The target is the Co2+/Mg2+ efflux protein ApaG from Bdellovibrionota: MLVDTPYIATTKGIQVKVAPVYDEERSLPDQNLFIFMYAVEFINNSQLQVQLISRHWIIRNGRNEESIVTGAGVVGEQPILEPDMTYHYSSQCPLDTPSGSMRGHFEFQYQNGQKFKVEIPPFFLRLQDTLGNLSGLYNPIN

The starting design is a 66-residue minibinder: QLSEKQKIKLKNFLEQFSFLIEFLKNLLKRIERGEISFEEFVKNVIFMAKQLAKYLESDDGDAPFV

Predicted complex (target, then binder):
């Protein structure tokens, strides 16, 4: 569950939260390999069942070079979200620079087959975003 | 004779492999420009290949990259 992140966007009642974290343990900075984990949470605040169909990522490194990644689902799944349901997953983004950003959209589908895009809030990939209190506990804002 | 679950896993693996190839092609261009060493490239290949191998071996693991 993503408790406190500035990276939030809502499209047609589908809320997307993202929490990026630099992976110090897996990164090889002396070899220009910077691994960023990111957690994504979907919240269906609409009154309709939806299914996640595909993802479209635009990944920008610290040299402003962009890559596009598209594919079916997320982490090999196409979850169906009932009203008020949440779904979360995490994945990794390797960069060859110590900073960058990600943005894009997800494609969702209603039961009647109509598809729509859900915006991904643009987020930065930064070395200072570390696991802190995430290693086993939430750190809620009072 | 592939199950639906196996078909999805192979498709996901191929997408992951394609992403890995593109990332490594960009690193190769930096080697050609003298910006990183061959040793750095090899370490990147080994790390990413290990992540994909773990994915293939798992029954319920998530695809490791984007």
């Amino acid at each position: 569950m993503l408790v406190d992140t500035p990276y939030i966007a809502t499209t047609k009642g589908i809320q997307v939260k993202v929490a990026p974290v630099y992976d110090e343990e897996r990164s090889l900075p002396d070899q220009n390999l910077f691994i960023f984990m990111y957690a994504v949470e979907f919240i269906n605040n609409s009154q309709l069942q939806v299914q996640l169909i595909s993802r479209h990522w635009i990944i920008r490194n610290g040299r402003n070079e962009e890559s596009i990644v598209t594919g079916a689902g997320v982490v090999g799944e196409q979850p169906i979200l009932e009203p008020d349901m949440t779904y979360h997953y995490s994945s990794q983004c390797p960069l060859d620079t110590p900073s960058g950003s990600m943005r894009g959209h997800f494609e969702f589908q209603y039961q009647n087959g109509q598809k729509f895009k859900v915006e991904i809030p643009p987020f930065f990939l930064r070395l200072q975003d570390t696991l802190g209190n995430l290693s086993g506990l939430y750190n809620p804002i009072n | 004779q592939l199950s639906e679950k196996q078909k999805i896993k192979l498709k996901n693996f191929l997408e992951q492999f394609s992403f890995l190839i593109e990332f490594l092609k960009n690193l190769l261009k930096r080697i050609e420009r003298g910006e990183i060493s061959f040793e750095e490239f090899v370490k990147n290949v080994i790390f990413m290949a290990k992540q994909l191998a773990k994915y293939l071996e798992s029954d319920d693991g998530d695809a490791p990259f984007v």

The site spans several target strands and loops, with nonpolar Leu33, Ile35, Ile59, Val69 and Pro94 alongside polar Gln31, Arg55, Arg63 and Asp96. The binder covers it with two helices and a C-terminal loop that pairs with the backbone of target Gln92. All structures and shifts in binding described here come from computation, not experiment.

The binder bearing F19V is predicted to engage the target less tightly than the incumbent, the best design so far. In helix 1, Phe19 rests against target Val69 and Pro94. Valine may be too short to reach both, although the variant cannot be placed reliably.

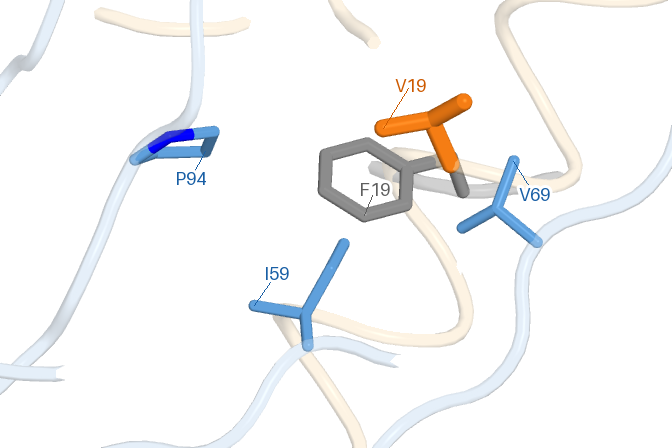
F19V near target Ile59, Val69 and Pro94, with the old side chain gray, the new one orange and target residues blue. Only one of the repeated predictions is pictured each time, with dashes for its possible hydrogen bonds; a bond that most other predictions lack is treated as absent in the text.

Benchmarked against the incumbent, the R30E, E40Q, F47D, M48V variant ranks lower for predicted binding. Its pose is uncertain. Possible costs include reversing the charge that pairs with target Asp96 and removing nonpolar bulk from target Leu33, Ile35 and Pro94.

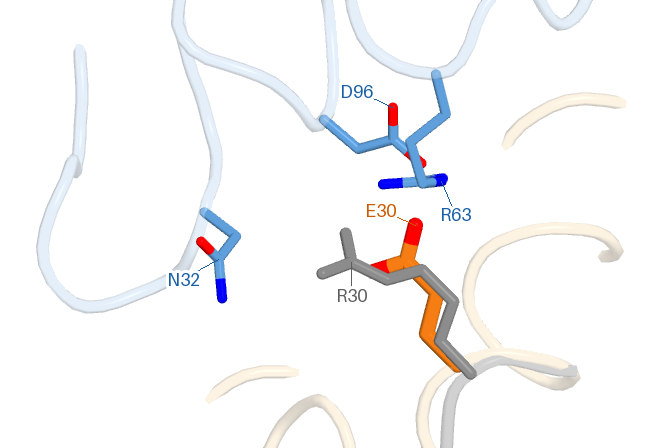
R30E overlaid on the earlier pose, with target Asn32, Arg63 and Asp96.

Introduced into helix 2, M48Y compromises predicted affinity. Met48 lies against target Pro94, where a rigid ring may fit less easily than a flexible chain, but no dependable model shows this.

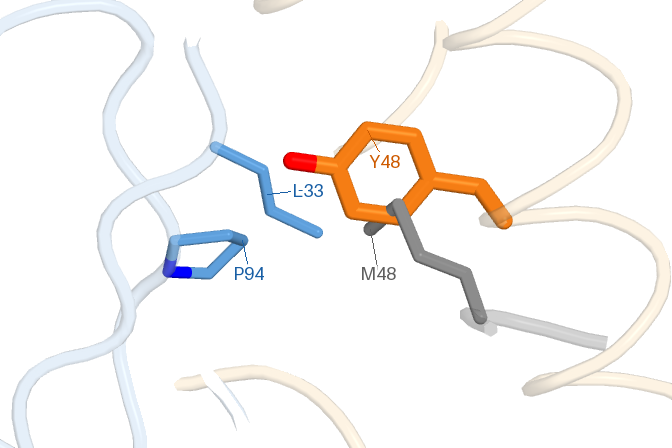
M48Y with target Leu33 and Pro94.

For N44Y, computed affinity declines from the incumbent's. Binder Asn44 hydrogen-bonds to the backbone of target Gln31 and touches target Leu33. Tyrosine's placement is unresolved, but it is plausibly too large here.

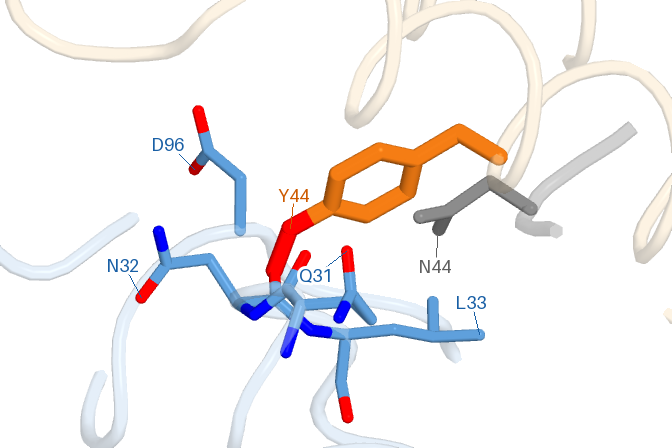
N44Y with target Gln31, Asn32, Leu33 and Asp96.

Incorporating E15Q, L27S, R30A and A63T is expected to leave affinity about the same, so the incumbent stays. The salt bridge from binder Arg30 to target Asp96 disappears, while binder Gln15 gains a hydrogen bond to target Arg55 and contact with target Val69. Gains and losses may cancel.

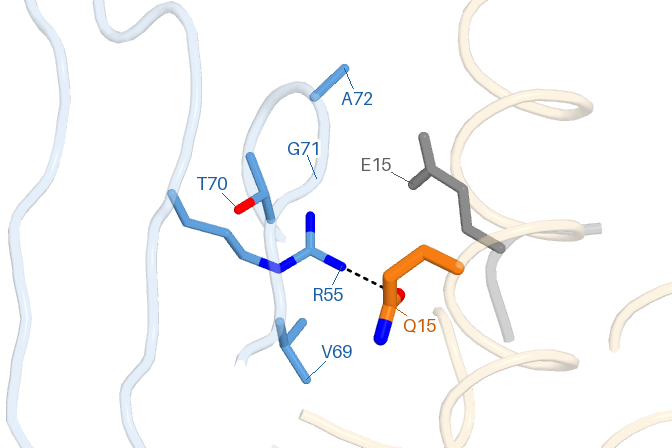
E15Q with target Arg55, Val69, Thr70, Gly71 and Ala72.

The binder bearing E15M, R30W, E40K and F65K is predicted to hold the target far less tightly. No trustworthy pose emerges. The changes remove the salt-bridge partner of target Asp96 and replace a ring on target Pro94 with a charge, but their effects cannot be separated.

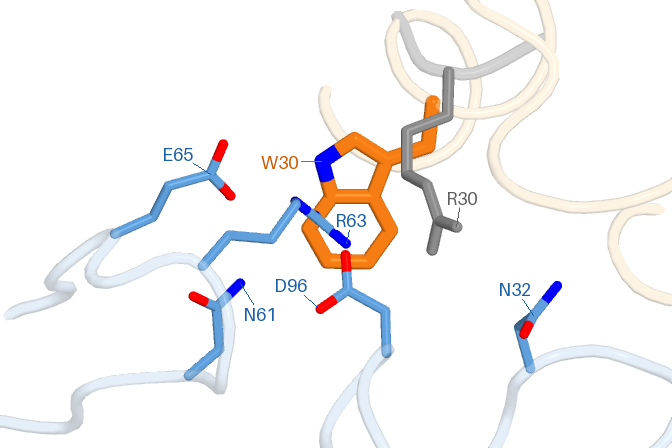
R30W overlaid on the earlier pose, with target Asn32, Arg63 and Asp96.

Against the incumbent, the I8R, F19Q, L27D, D62F variant ranks lower for computed binding. Its geometry is unclear, but binder Gln19 probably sacrifices nonpolar packing on target Val69 and Pro94, and binder Asp27 may repel target Asp96.

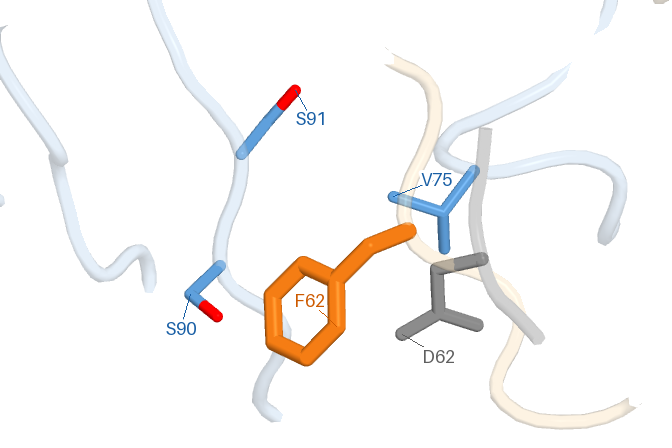
D62F overlaid on the earlier pose, with target Val75, Ser90 and Ser91.

Introduced together, E15D, N26K, F41Y and P64A improve predicted affinity, and this variant becomes the incumbent. Binder Lys26 hydrogen-bonds to target Ser67, whereas the shorter asparagine had no stable partner. Binder Ala64 keeps the backbone pairing with target Gln92 and bonds to target Ser91, perhaps because alanine offers the backbone NH that proline lacks. Binder Asp15 only grazes the target and Tyr41 makes no lasting contact, though no change is tested alone.

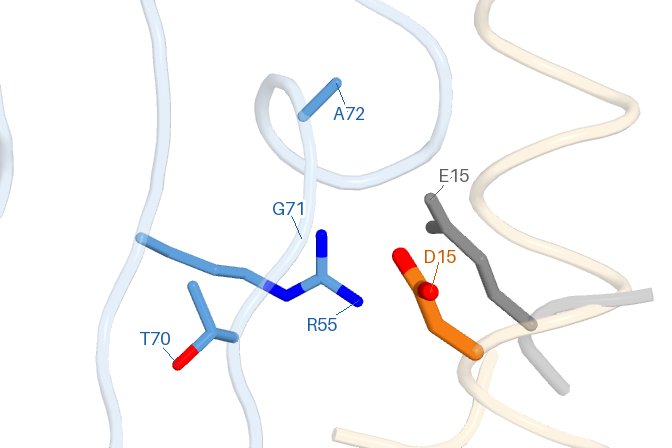
E15D with target Arg55, Thr70, Gly71 and Ala72.

For F19Y, the prediction is a decline in affinity from the new incumbent. Binder Phe19 now sits among target Ile59, Val69 and Pro94. Burying a hydroxyl there may be costly in this design, although the model is too uncertain to tell.

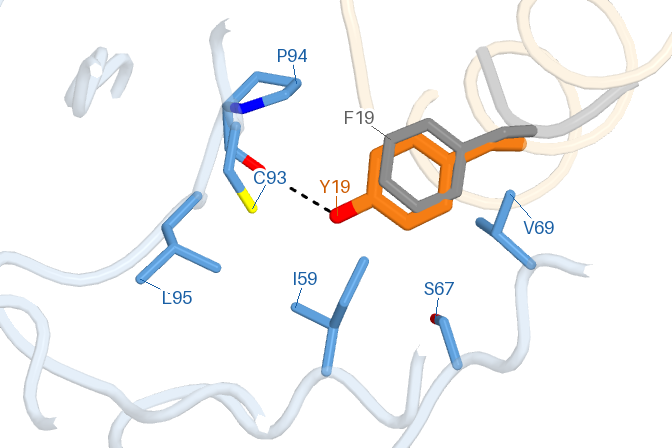
F19Y with target Ile59, Ser67, Val69 and Pro94.

Incorporating F23Y, R30K, G61L and A64M is expected to reduce affinity sharply. With no reliable structure, the cause is open. A hydroxyl may disturb binder Phe23's fit against target Leu33, Pro94 and Leu95, and larger loop residues may crowd target Ser91.

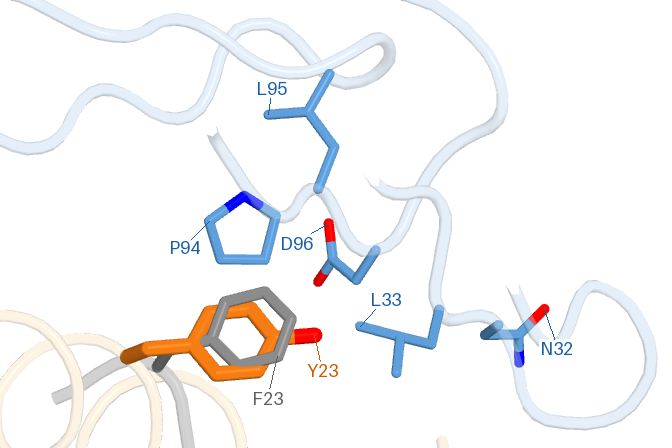
F23Y with target Leu33, Pro94, Leu95 and Asp96.

The binder bearing F23M is modelled as engaging less tightly than the incumbent. Binder Phe23 spans target Leu33 and Pro94 through Asp96. Methionine, whose position is undetermined, probably covers this patch less well than a flat ring.

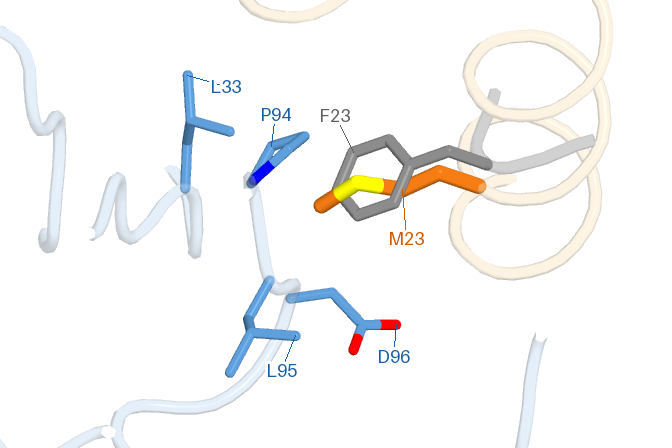
F23M with target Leu33, Pro94, Leu95 and Asp96.

Benchmarked against the incumbent, the F65H variant ranks far lower for predicted binding. In the binder's loop, Phe65 leans on target Gln92 and Pro94. The variant has no credible pose, but so large an effect from one change suggests that a smaller, polar ring is a poor substitute.

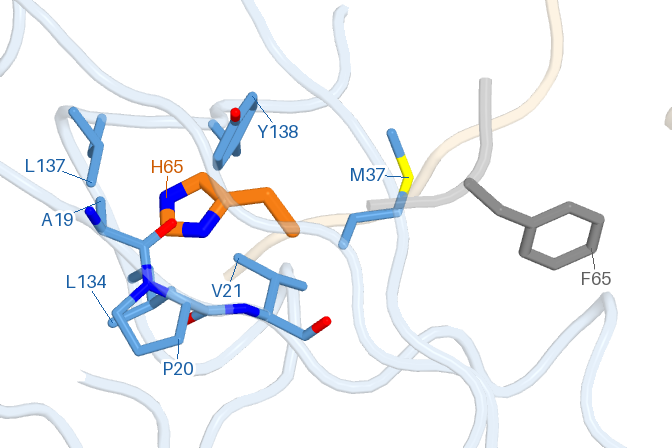
F65H overlaid on the earlier pose, with target Ala19, Pro20, Val21, Met37, Leu134, Leu137 and Tyr138.

Introduced together, L27F, K43Q and F65A severely compromise predicted affinity. The new contacts are unknown. Losing the ring on target Pro94 would fit the histidine result, though the changes beside target Asp96 and Gln31 may contribute.

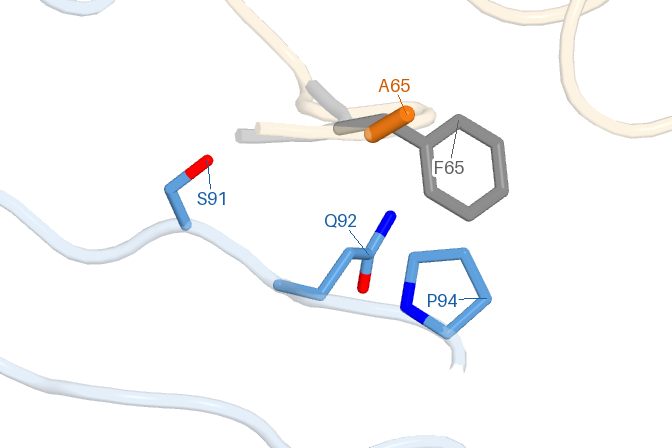
F65A with target Ser91, Gln92 and Pro94.

For I8T, E40S and F65Y, computed affinity falls below the incumbent's. The shorter side chains may withdraw from target Gly76, Gln78, Gln31 and Asn32, while tyrosine adds polarity near target Pro94. The pose is too doubtful to distinguish these explanations.

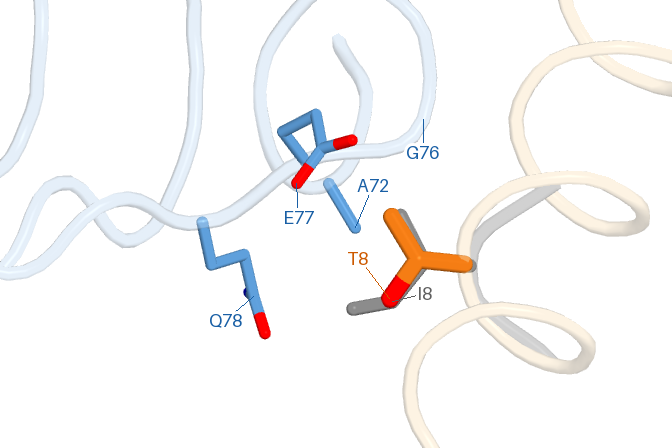
I8T with target Ala72, Gly76, Glu77 and Gln78.

Incorporating K43I, Q51R and V66L is expected to reduce affinity. The binder's terminal Val66 nestles against target Ile59, Val69 and Cys93 while its backbone bonds to target Arg55, Ser91 and Gln92. Leucine could displace that network, but the variant is not placed with confidence and the other changes may matter.

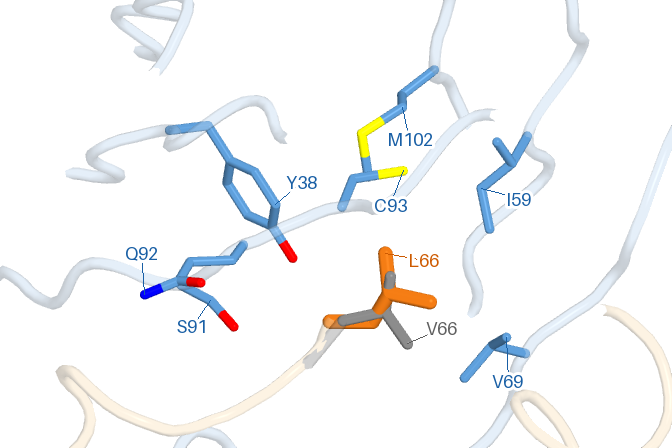
V66L with target Ile59, Val69, Ser91, Gln92 and Cys93.

The binder bearing F19M, R30Q, D62L and A64E is predicted to engage far less tightly. It gives up a ring on target Val69 and Pro94 and the charge facing target Asp96, and adds an acid where the loop meets target Gln92. Any of these could contribute, and no firm structure is available.

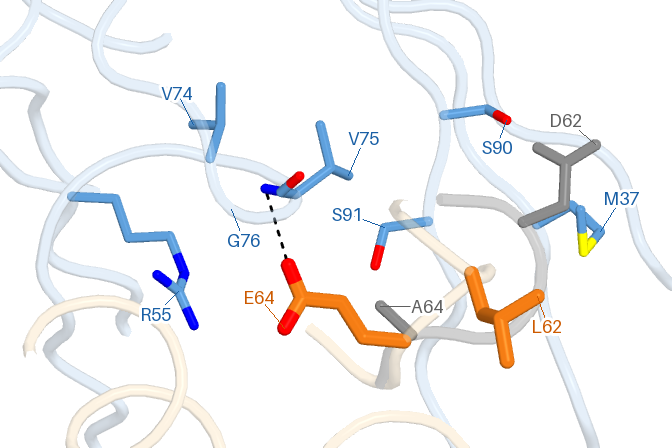
A64E and D62L with target Arg55, Val75, Ser90 and Ser91.

Against the incumbent, the Y55F variant ranks higher for predicted binding and is carried forward. In helix 2, Tyr55 only brushes target Val75 and Gly76, whereas phenylalanine settles onto Val75. Removing the hydroxyl likely suits that nonpolar side chain. Helix 1 also gains contacts with target Ala72 and Glu77, while binder Lys43 leaves target Gln31.

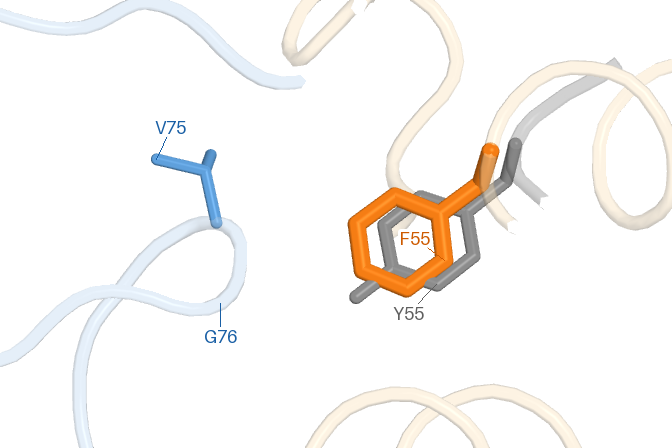
Y55F with target Val75 and Gly76.

Introduced into this binder, N44V improves predicted affinity and is retained. Binder Asn44 has by now lost its hydrogen bond to target Gln31, and both old and new residues touch target Leu33, so the contacts alone do not explain the gain. A compact nonpolar group may suit leucine better than either an amide or the bulky tyrosine tried earlier.

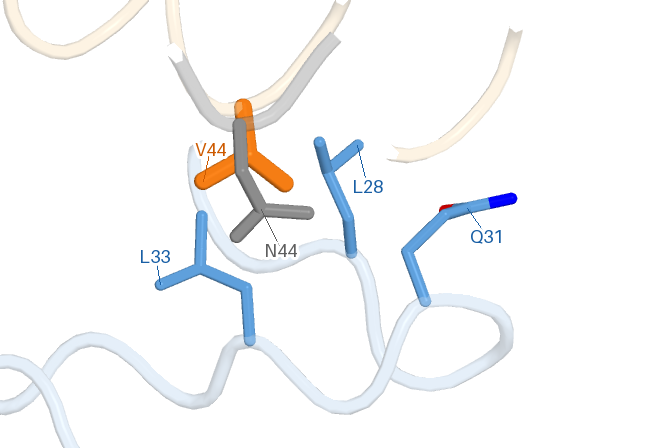
N44V with target Leu28, Gln31 and Leu33.

For F19Y, E40Q and K43E, computed affinity improves on the incumbent's, and all three are kept. Binder Tyr19 preserves the ring's packing and adds a hydrogen bond to the backbone of target Pro94. Binder Gln40 stays against target Gln31, which now hydrogen-bonds to binder Glu43, and binder Lys26 gains a salt bridge to target Asp96. Since F19Y alone fared worse earlier, its value may depend on the accompanying or intervening changes, or the gain may come from the other two.

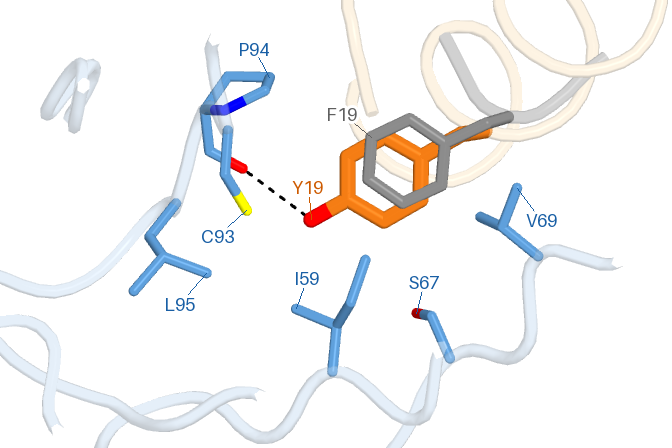
F19Y with target Ile59, Ser67, Val69 and Pro94.

This last variant is the best overall, ranking far above the start in predicted binding: QLSEKQKIKLKNFLDQFSYLIEFLKKLLKRIERGEISFEQYVEVVIFMAKQLAKFLESDDGDAAFV

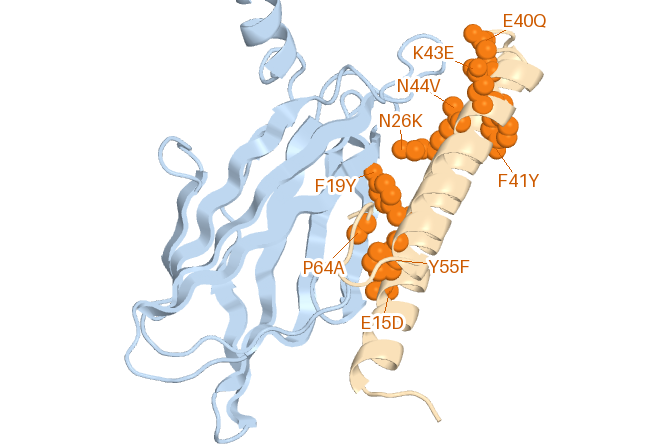
The final complex, with the target pale blue, the binder pale orange and side chains that differ from the start as orange spheres.

The predictions favor a binder that surrounds target Pro94 with aromatic rings: phenylalanine at binder positions 23 and 65, and phenylalanine or, in the final context, tyrosine at 19. Binder Phe47 extends this surface to target Leu33 and Ile35, with compact Val44 beside target Leu33 and Phe55 on target Val75. The binder's Ala64 and Val66 hold the backbone pairing with target Gln92.

Around this core, the favored design offers polar partners, with binder Lys26 near target Glu65 and Asp96, Asp15 near target Arg55, and Gln40 and Glu43 near target Gln31, although none is tested alone. The predictions disfavor non-aromatic residues at binder positions 19 and 23, smaller or more polar replacements at 65, and bulky tyrosine at 44 or 48. Larger residues at 64 and 66 also warrant caution, though they appear only in combinations.